# Designing a minibinder against a Paenibacillus SLH domain protein

The chemical problem at this site was to cover a greasy helical surface while accommodating the charged side chains around its rim. The target was an SLH domain-containing protein from Paenibacillus, and the binder was a helical protein of 69 residues. All structures and binding effects described here were computed rather than measured.

Target sequence: MNDPITREQLVVMLMRAADIPAGGETITFTDQGNISSWAREAVDALSGQGIILGDPDGSFQPQKAATRAEAAVTFVRTLEKVKLVQSDM

Starting binder: SSEIIRIAELIENFKNLEKALKLVDILIILIESKPDDGMSHSEVVELIKTLKKLKKKLKKRLKKKKKKN

The two are predicted to dock like this:
Amino acid sequence: MNDPITREQLVVMLMRAADIPAGGETITFTDQGNISSWAREAVDALSGQGIILGDPDGSFQPQKAATRAEAAVTFVRTLEKVKLVQSDM
Amino acid sequence: SSEIIRIAELIENFKNLEKALKLVDILIILIESKPDDGMSHSEVVELIKTLKKLKKKLKKRLKKKKKKN
């Protein structure tokens, strides 16, 4: 994978790798229609779990390249959520 | 940064080794993309070396557990 990872690609990769379940109250972003159909389930799953919160203006910007800081924060939240779901294994 | 140190700690203590390996691979890919957050090239290289070393540790631990199971 040579190109920068977009925000929606990051979310799909994390949802699949961590097996994040659907559920919770999802966020409807101001640019919801820009989310690719193949990423919609993952965005809903991670937002429903509180892993992604979007930008302060209420947008998600699914086509924007994810920065290293954004990836790290999202990664931490994913690991913490999976630890709670997978506790005492 | 402090997030990456926390990530390494969380991954090292993660009980599902197969999932931990997938997550480490994703993080290496994300870090190797050229981010715009001001981290120096030498810091990125050192971090990637650390993550690859952790990945090797996790692979060895996973093989031991599968062999014993």

Each round made swaps in the binder and compared the result with the working design, the best one so far.

## The helical face and its charged rim

Round 1 tried I7T+L30I. Binder Ile7 had rested on target Phe75 and Val76, and binder Leu30 on target Ile5, Leu10 and Ala71. The pair was predicted to leave the binder about equally potent and was not kept. Thr7 retained only Phe75, while Ile30 exchanged Ile5 for Phe75, so both sites seemed to tolerate some reshaping.

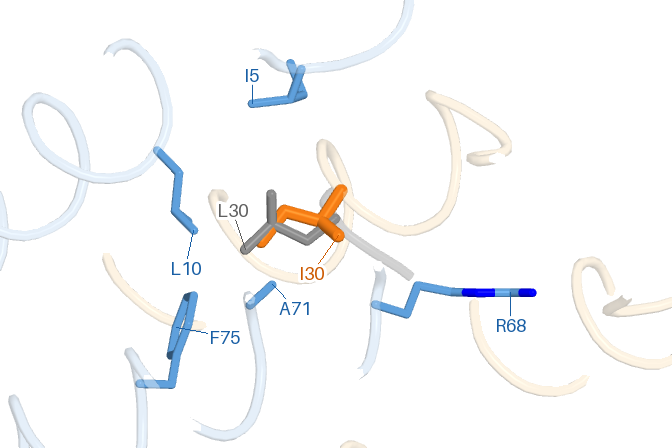
L30I among target Ile5, Leu10, Arg68, Ala71 and Phe75, with the old side chain gray, the new one orange and target residues blue. The close-ups each come from a single predicted structure, whose polar contacts are dashed; a bond that most other predictions lack is treated as absent in the text.

In round 2, L23V+L27V shortened two binder leucines that met target Phe75, with Leu23 also reaching target Ala17 and Leu79. Bearing these swaps, the binder was predicted to bind less strongly, and they were dropped. The complex could not be modelled reliably. Valine, shorter and less suited to helices, may have supported this face poorly.

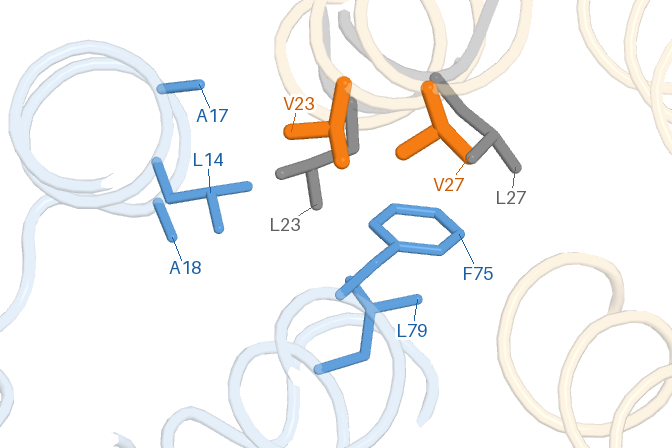
L23V+L27V near target Leu14, Ala17, Ala18, Phe75 and Leu79.

Round 3 introduced E3K+K19T. Binder Glu3 had grazed target Ala72, Val73 and Val76, while binder Lys19 touched target Ala18 and formed a salt bridge with target Asp19. Predicted binding held steady, and the working design stood. Lys3 merely brushed Val73 and Thr19 lost the bridge, suggesting that this ion pair was dispensable.

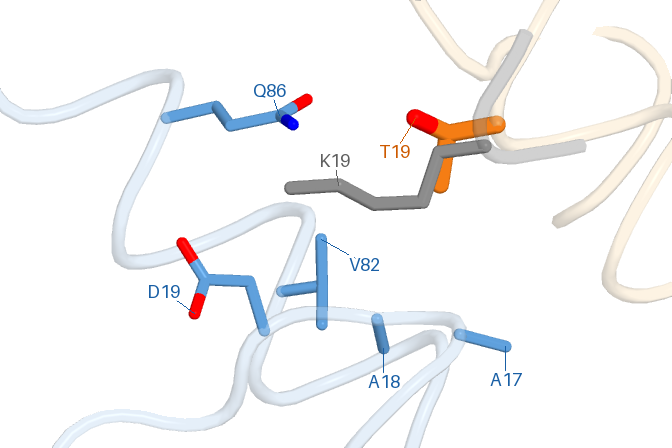
K19T near target Ala17, Ala18, Asp19, Val82 and Gln86.

Consider round 4, R6A+M39W. Binder Arg6 had lain on target Val76 and paired with target Glu80, and binder Met39 had met target Arg68. The swaps tended to leave modelled binding alone and were set aside. Ala6 had no lasting contact, while Trp39 still met Arg68. This bridge, too, may have been worth little, as is common where water competes for charges.

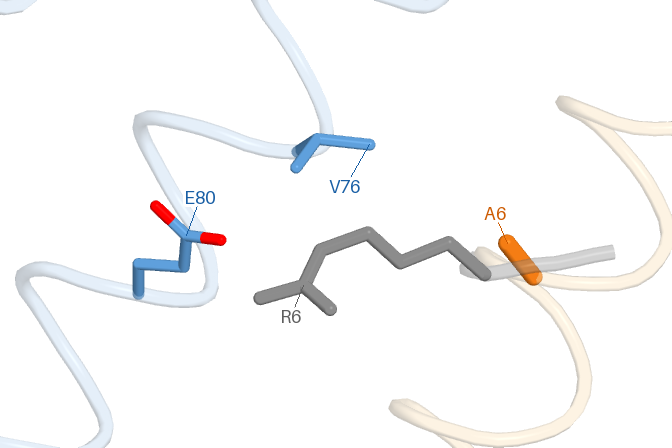
R6A beside target Val76 and Glu80.

Round 5, I7E+L27M, replaced two binder residues touching target Phe75, with Ile7 also on target Val76. The predicted effect was roughly null, and neither was retained. The binder's placement was uncertain, however, so this was weak evidence that a charge could sit beside the ring.

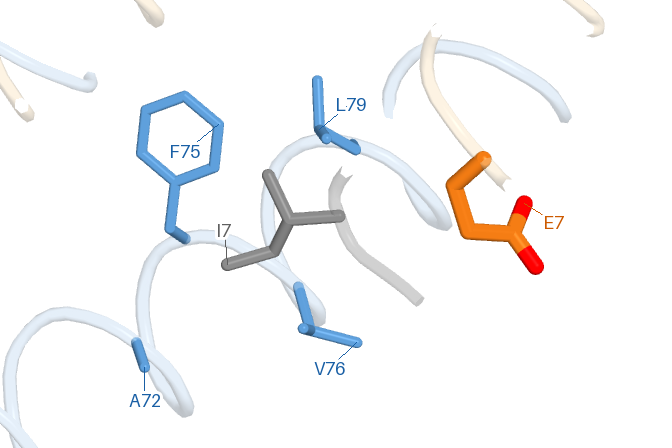
I7E, laid onto the earlier design's pose, near target Ala72, Phe75, Val76 and Leu79.

Round 6 made I26F+D37L. Binder Ile26 had contacted target Met13, and binder Asp37 had formed a salt bridge with target Arg68. The swaps were predicted to make the binder less potent and were discarded. No dependable binding geometry emerged. Crowding by the new ring or loss of the acidic partner could have been responsible.

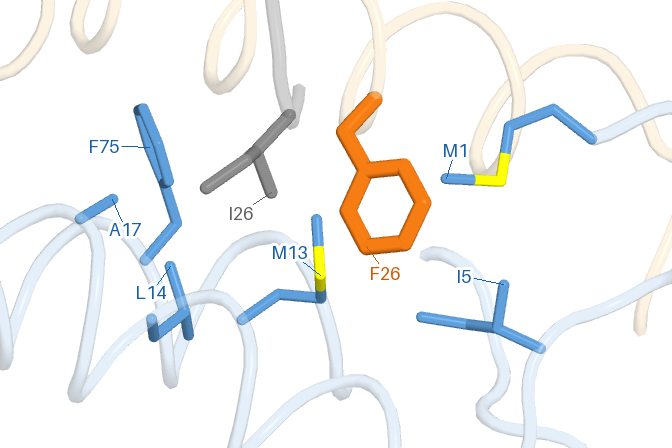
I26F near target Met1, Ile5, Met13, Leu14, Ala17 and Phe75.

## The binder's first two helices and the following loop

Round 7 tested L30V+T50D. Binder Leu30 had touched target Ile5, Leu10 and Ala71, whereas binder Thr50 had no regular partner. With these swaps the binder was predicted to bind more strongly, and it became the working design. Val30 kept only Ala71, Asp50 stayed off the interface, and binder Ile7 gained target Leu79. The smaller valine may have let the helices settle, though a contribution from Asp50 could not be excluded.

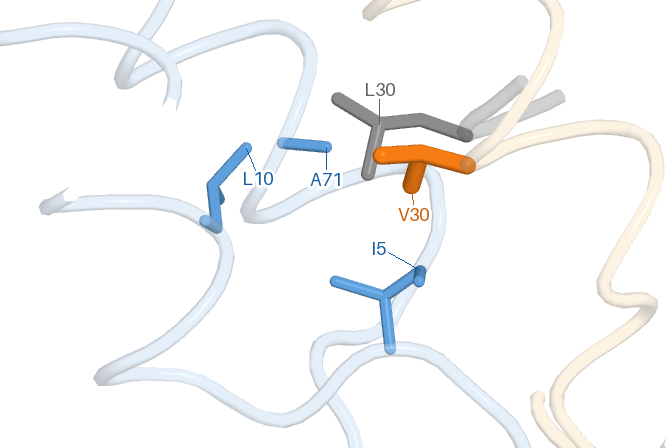
L30V near target Ile5, Leu10 and Ala71.

In round 8, R6L+L10Y replaced binder Arg6, then paired with target Glu80, and binder Leu10, which lay against target Leu79 and Lys83. Predicted binding deteriorated, so both were dropped. The model gave no trustworthy arrangement. Since removing Arg6 had been tolerated earlier, the bulky tyrosine was the likelier cause.

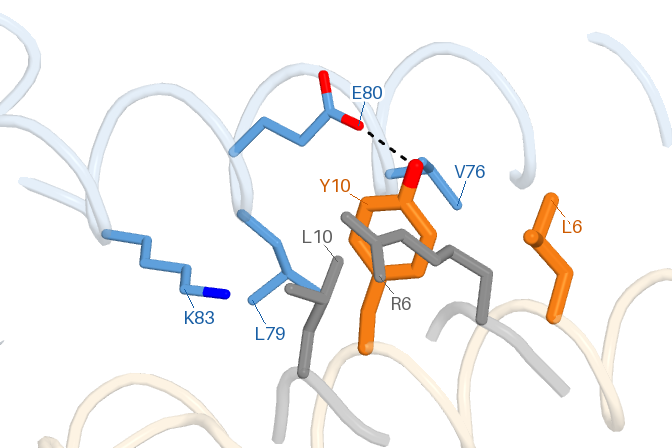
R6L+L10Y near target Val76, Leu79, Glu80 and Lys83.

Round 9 brought I7M+N13D. Binder Ile7 had covered target Phe75, Val76 and Leu79, and binder Asn13 had skimmed target Lys83. The pair tended to leave computed binding where it was and was not adopted. Met7 traded Leu79 for target Ala72, and Asp13 formed a salt bridge with Lys83. Binder Ile26 lost Phe75, which may have offset any gain.

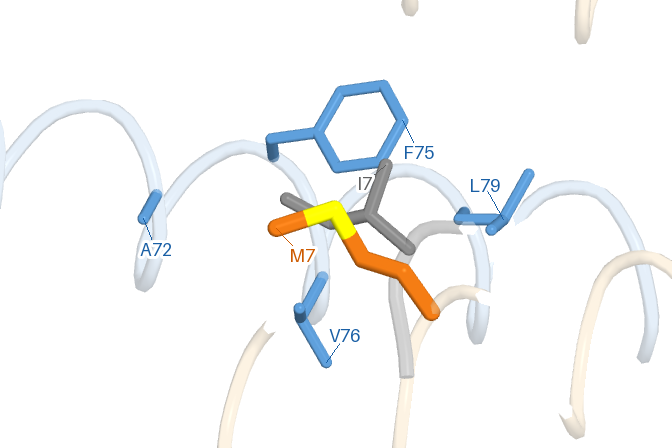
I7M against target Ala72, Phe75, Val76 and Leu79.

Round 10, I7A+I29L, changed that same Ile7, on target Phe75, Val76 and Leu79, along with binder Ile29, on target Ile5. The predicted effect was favorable, and both were carried forward. Ala7 made only light contact, Leu29 added target Met13, and binder Leu10 gained Val76. Position 7 apparently needed little bulk, and both new residues favor helices, but their shares were not separated.

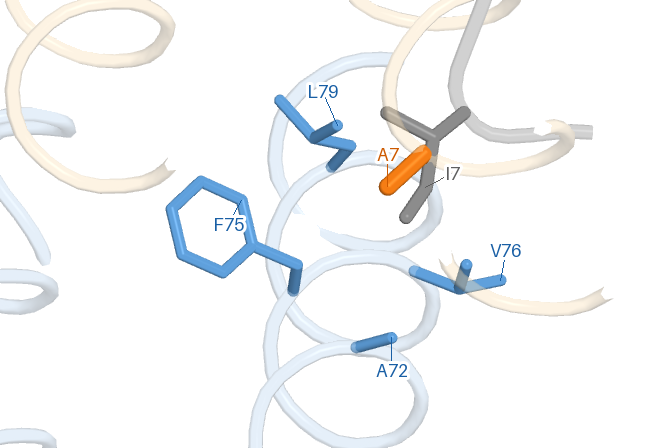
I7A facing target Ala72, Phe75, Val76 and Leu79.

Round 11 applied S33T+K34G. Binder Ser33 had rested on target Pro4, and binder Lys34 had brushed target Asn2 and Arg68. The swaps were predicted to render the binder more potent and joined the working design. Thr33 only skimmed the target's N-terminal segment, while the Gly34 backbone hydrogen-bonded to Arg68. Glycine's flexibility probably helped the loop turn toward the arginine.

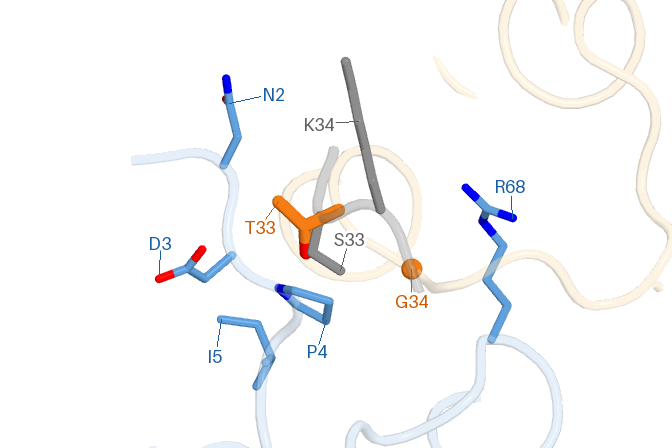
S33T+K34G near target Asn2, Asp3, Pro4, Ile5 and Arg68.

Round 12 tried R6V+T33I. Binder Arg6 had engaged target Val76 and Glu80, and binder Thr33 had lightly met target residues Asn2 to Ile5. The variant was expected to bind with about unchanged strength and was not kept. Val6 retained Val76 without the bridge, and Ile33 settled on Pro4 and Ile5. Neither difference seemed to matter much, unless they cancelled.

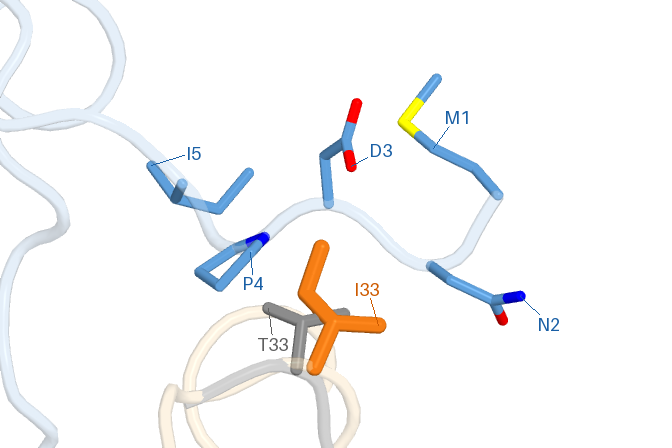
T33I beside target Met1, Asn2, Asp3, Pro4 and Ile5.

In round 13, E3Y+G34K replaced binder Glu3, on target Ala72 and Val73, and binder Gly34, hydrogen-bonded to target Arg68. Modelled binding deteriorated, and the pair was dropped. Tyr3 added target Val76, but Lys34 lost the hydrogen bond. Together with round 11, this pointed toward glycine at 34, although tyrosine might also have carried a cost.

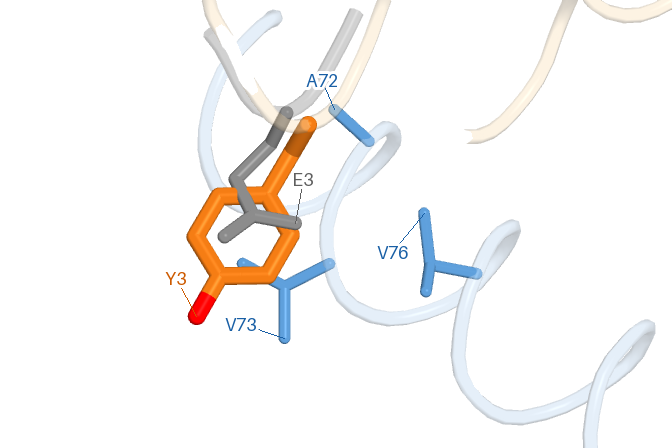
E3Y near target Ala72, Val73 and Val76.

## Around target Phe75, Arg68 and the C-terminal tail

Consider round 14, L23Y+D37Y. Binder Leu23 had touched target Ala17, Phe75 and Leu79, while binder Asp37 held target Arg68 through a salt bridge and a hydrogen bond to its backbone. The swaps greatly worsened predicted binding and were discarded. Tyr23 added target Ala18, but binder Ala7 lost Phe75 and binder Phe14 lost Leu79. Tyr37 left Arg68 for target Thr67. One ring may have pushed its neighbors away while the other removed a polar anchor.

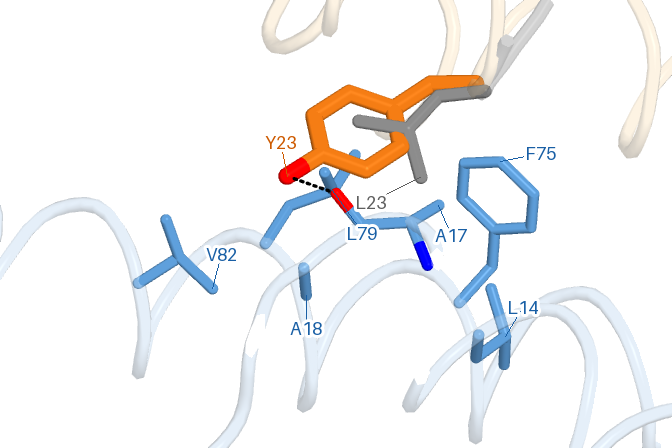
L23Y among target Leu14, Ala17, Ala18, Phe75, Leu79 and Val82.

Round 15 made L27A+I31L. Binder Leu27 had lain against target Phe75, and binder Ile31 against target Arg68, to which its backbone also hydrogen-bonded. The predicted effect was strongly unfavorable, so the working design stood. Ala27 still touched Phe75. Leu31 kept the hydrogen bond but lost the packing, and binder Asp37 lost its salt bridge. Thinner cover for the ring and a loosened hold on the arginine could both have contributed.

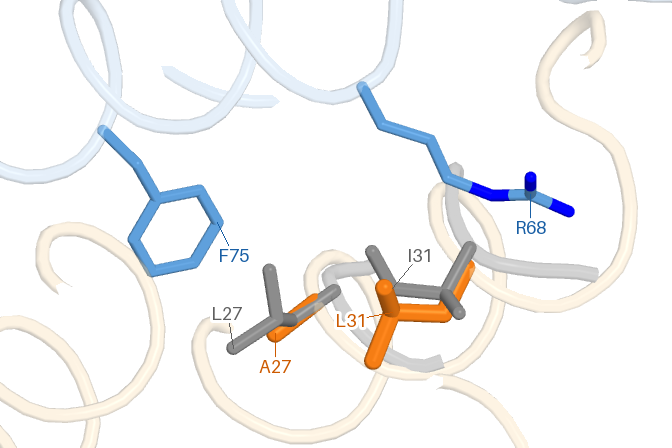
L27A+I31L beside target Arg68 and Phe75.

Round 16 tested E3D+F14M. Binder Glu3 had contacted target Ala72 and Val73, and binder Phe14 target Leu79 and Val82. The pair was predicted to make the binder more potent and was adopted. Asp3 kept Ala72, Met14 and binder Leu10 reached target Met89, and binder Ile11 regained Leu79. Flexible methionine may have accommodated the target's tail, despite binder Arg6 now lying near the like charge of target Lys83.

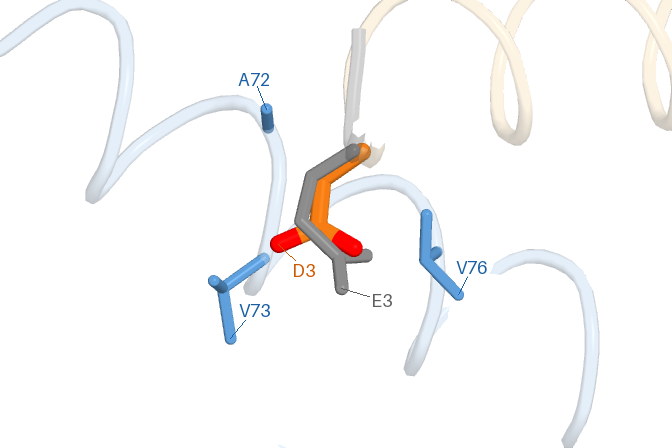
E3D near target Ala72, Val73 and Val76.

Round 17, H41D+V44A, altered the binder's third helix, where His41 had no consistent target contact and Val44 just grazed target Arg68. Bearing these swaps, the binder was predicted to bind less strongly, and they were dropped. Neither new residue gained a partner, but binder Ile31 lost its packing with Arg68, and binder Gly34 and Pro35 lost their backbone hydrogen bonds to it. This helix probably braced the loop from behind.

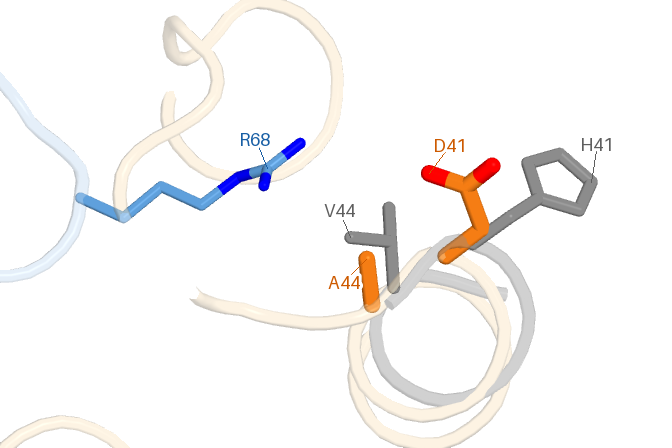
H41D+V44A near target Arg68.

Round 18 introduced K15I+L27V. Binder Lys15 had touched target Met89 and made a backbone-to-backbone hydrogen bond with target Asp88, while binder Leu27 met target Phe75. Computed binding deteriorated, and neither swap was kept. Ile15 shifted to target Gln86, binder Leu10 lost Met89 and target Val76, and Val27 touched target Ala71 as well as Phe75. A displaced tail or the shorter side chain at 27 might explain the decline.

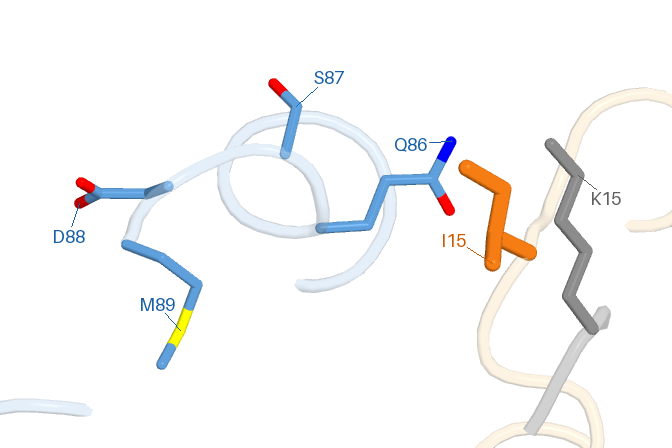
K15I near target Gln86, Ser87, Asp88 and Met89.

## What this target wants

The best design carried L30V+T50D, I7A+I29L, S33T+K34G and E3D+F14M. It was predicted to bind far better than the starting binder, with a confidently modelled interface.

Final binder: SSDIIRAAELIENMKNLEKALKLVDILILVIETGPDDGMSHSEVVELIKDLKKLKKKLKKRLKKKKKKN

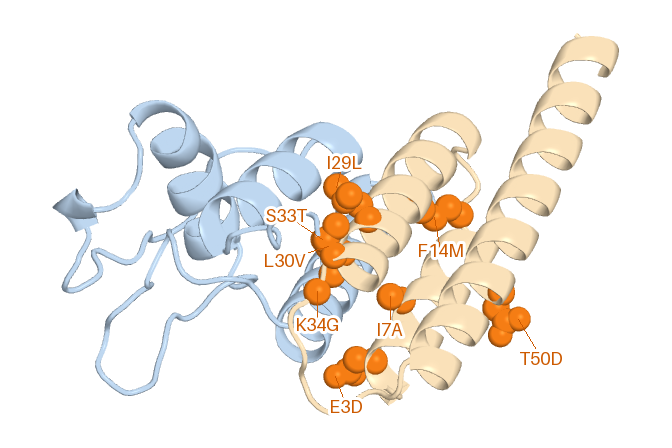
The final complex, with the target pale blue, the binder pale orange and side chains that differ from the start as orange spheres.

Because swaps came in pairs, preferences at single positions remained inferences. The predictions favored aliphatic cover for target Phe75 and its neighbors, supplied by binder Leu10, Ile11, Leu23, Ile26 and Leu27. Beside these, they favored small side chains at binder positions 7 and 30, and Leu29 against target Ile5 and Met13.

At target Arg68, the predictions favored binder Asp37 for charge pairing, Ile31 for packing and Gly34 in a loop offering backbone hydrogen bonds, with the third helix preserved behind it. At the target's tail they favored binder Met14 and Lys15. Salt bridges from binder positions 6, 13 and 19 appeared optional.

The changes to avoid, on these predictions, were aromatic rings at binder positions 10, 23 and 26, shorter side chains at 23 and 27, and loss of the acid at 37.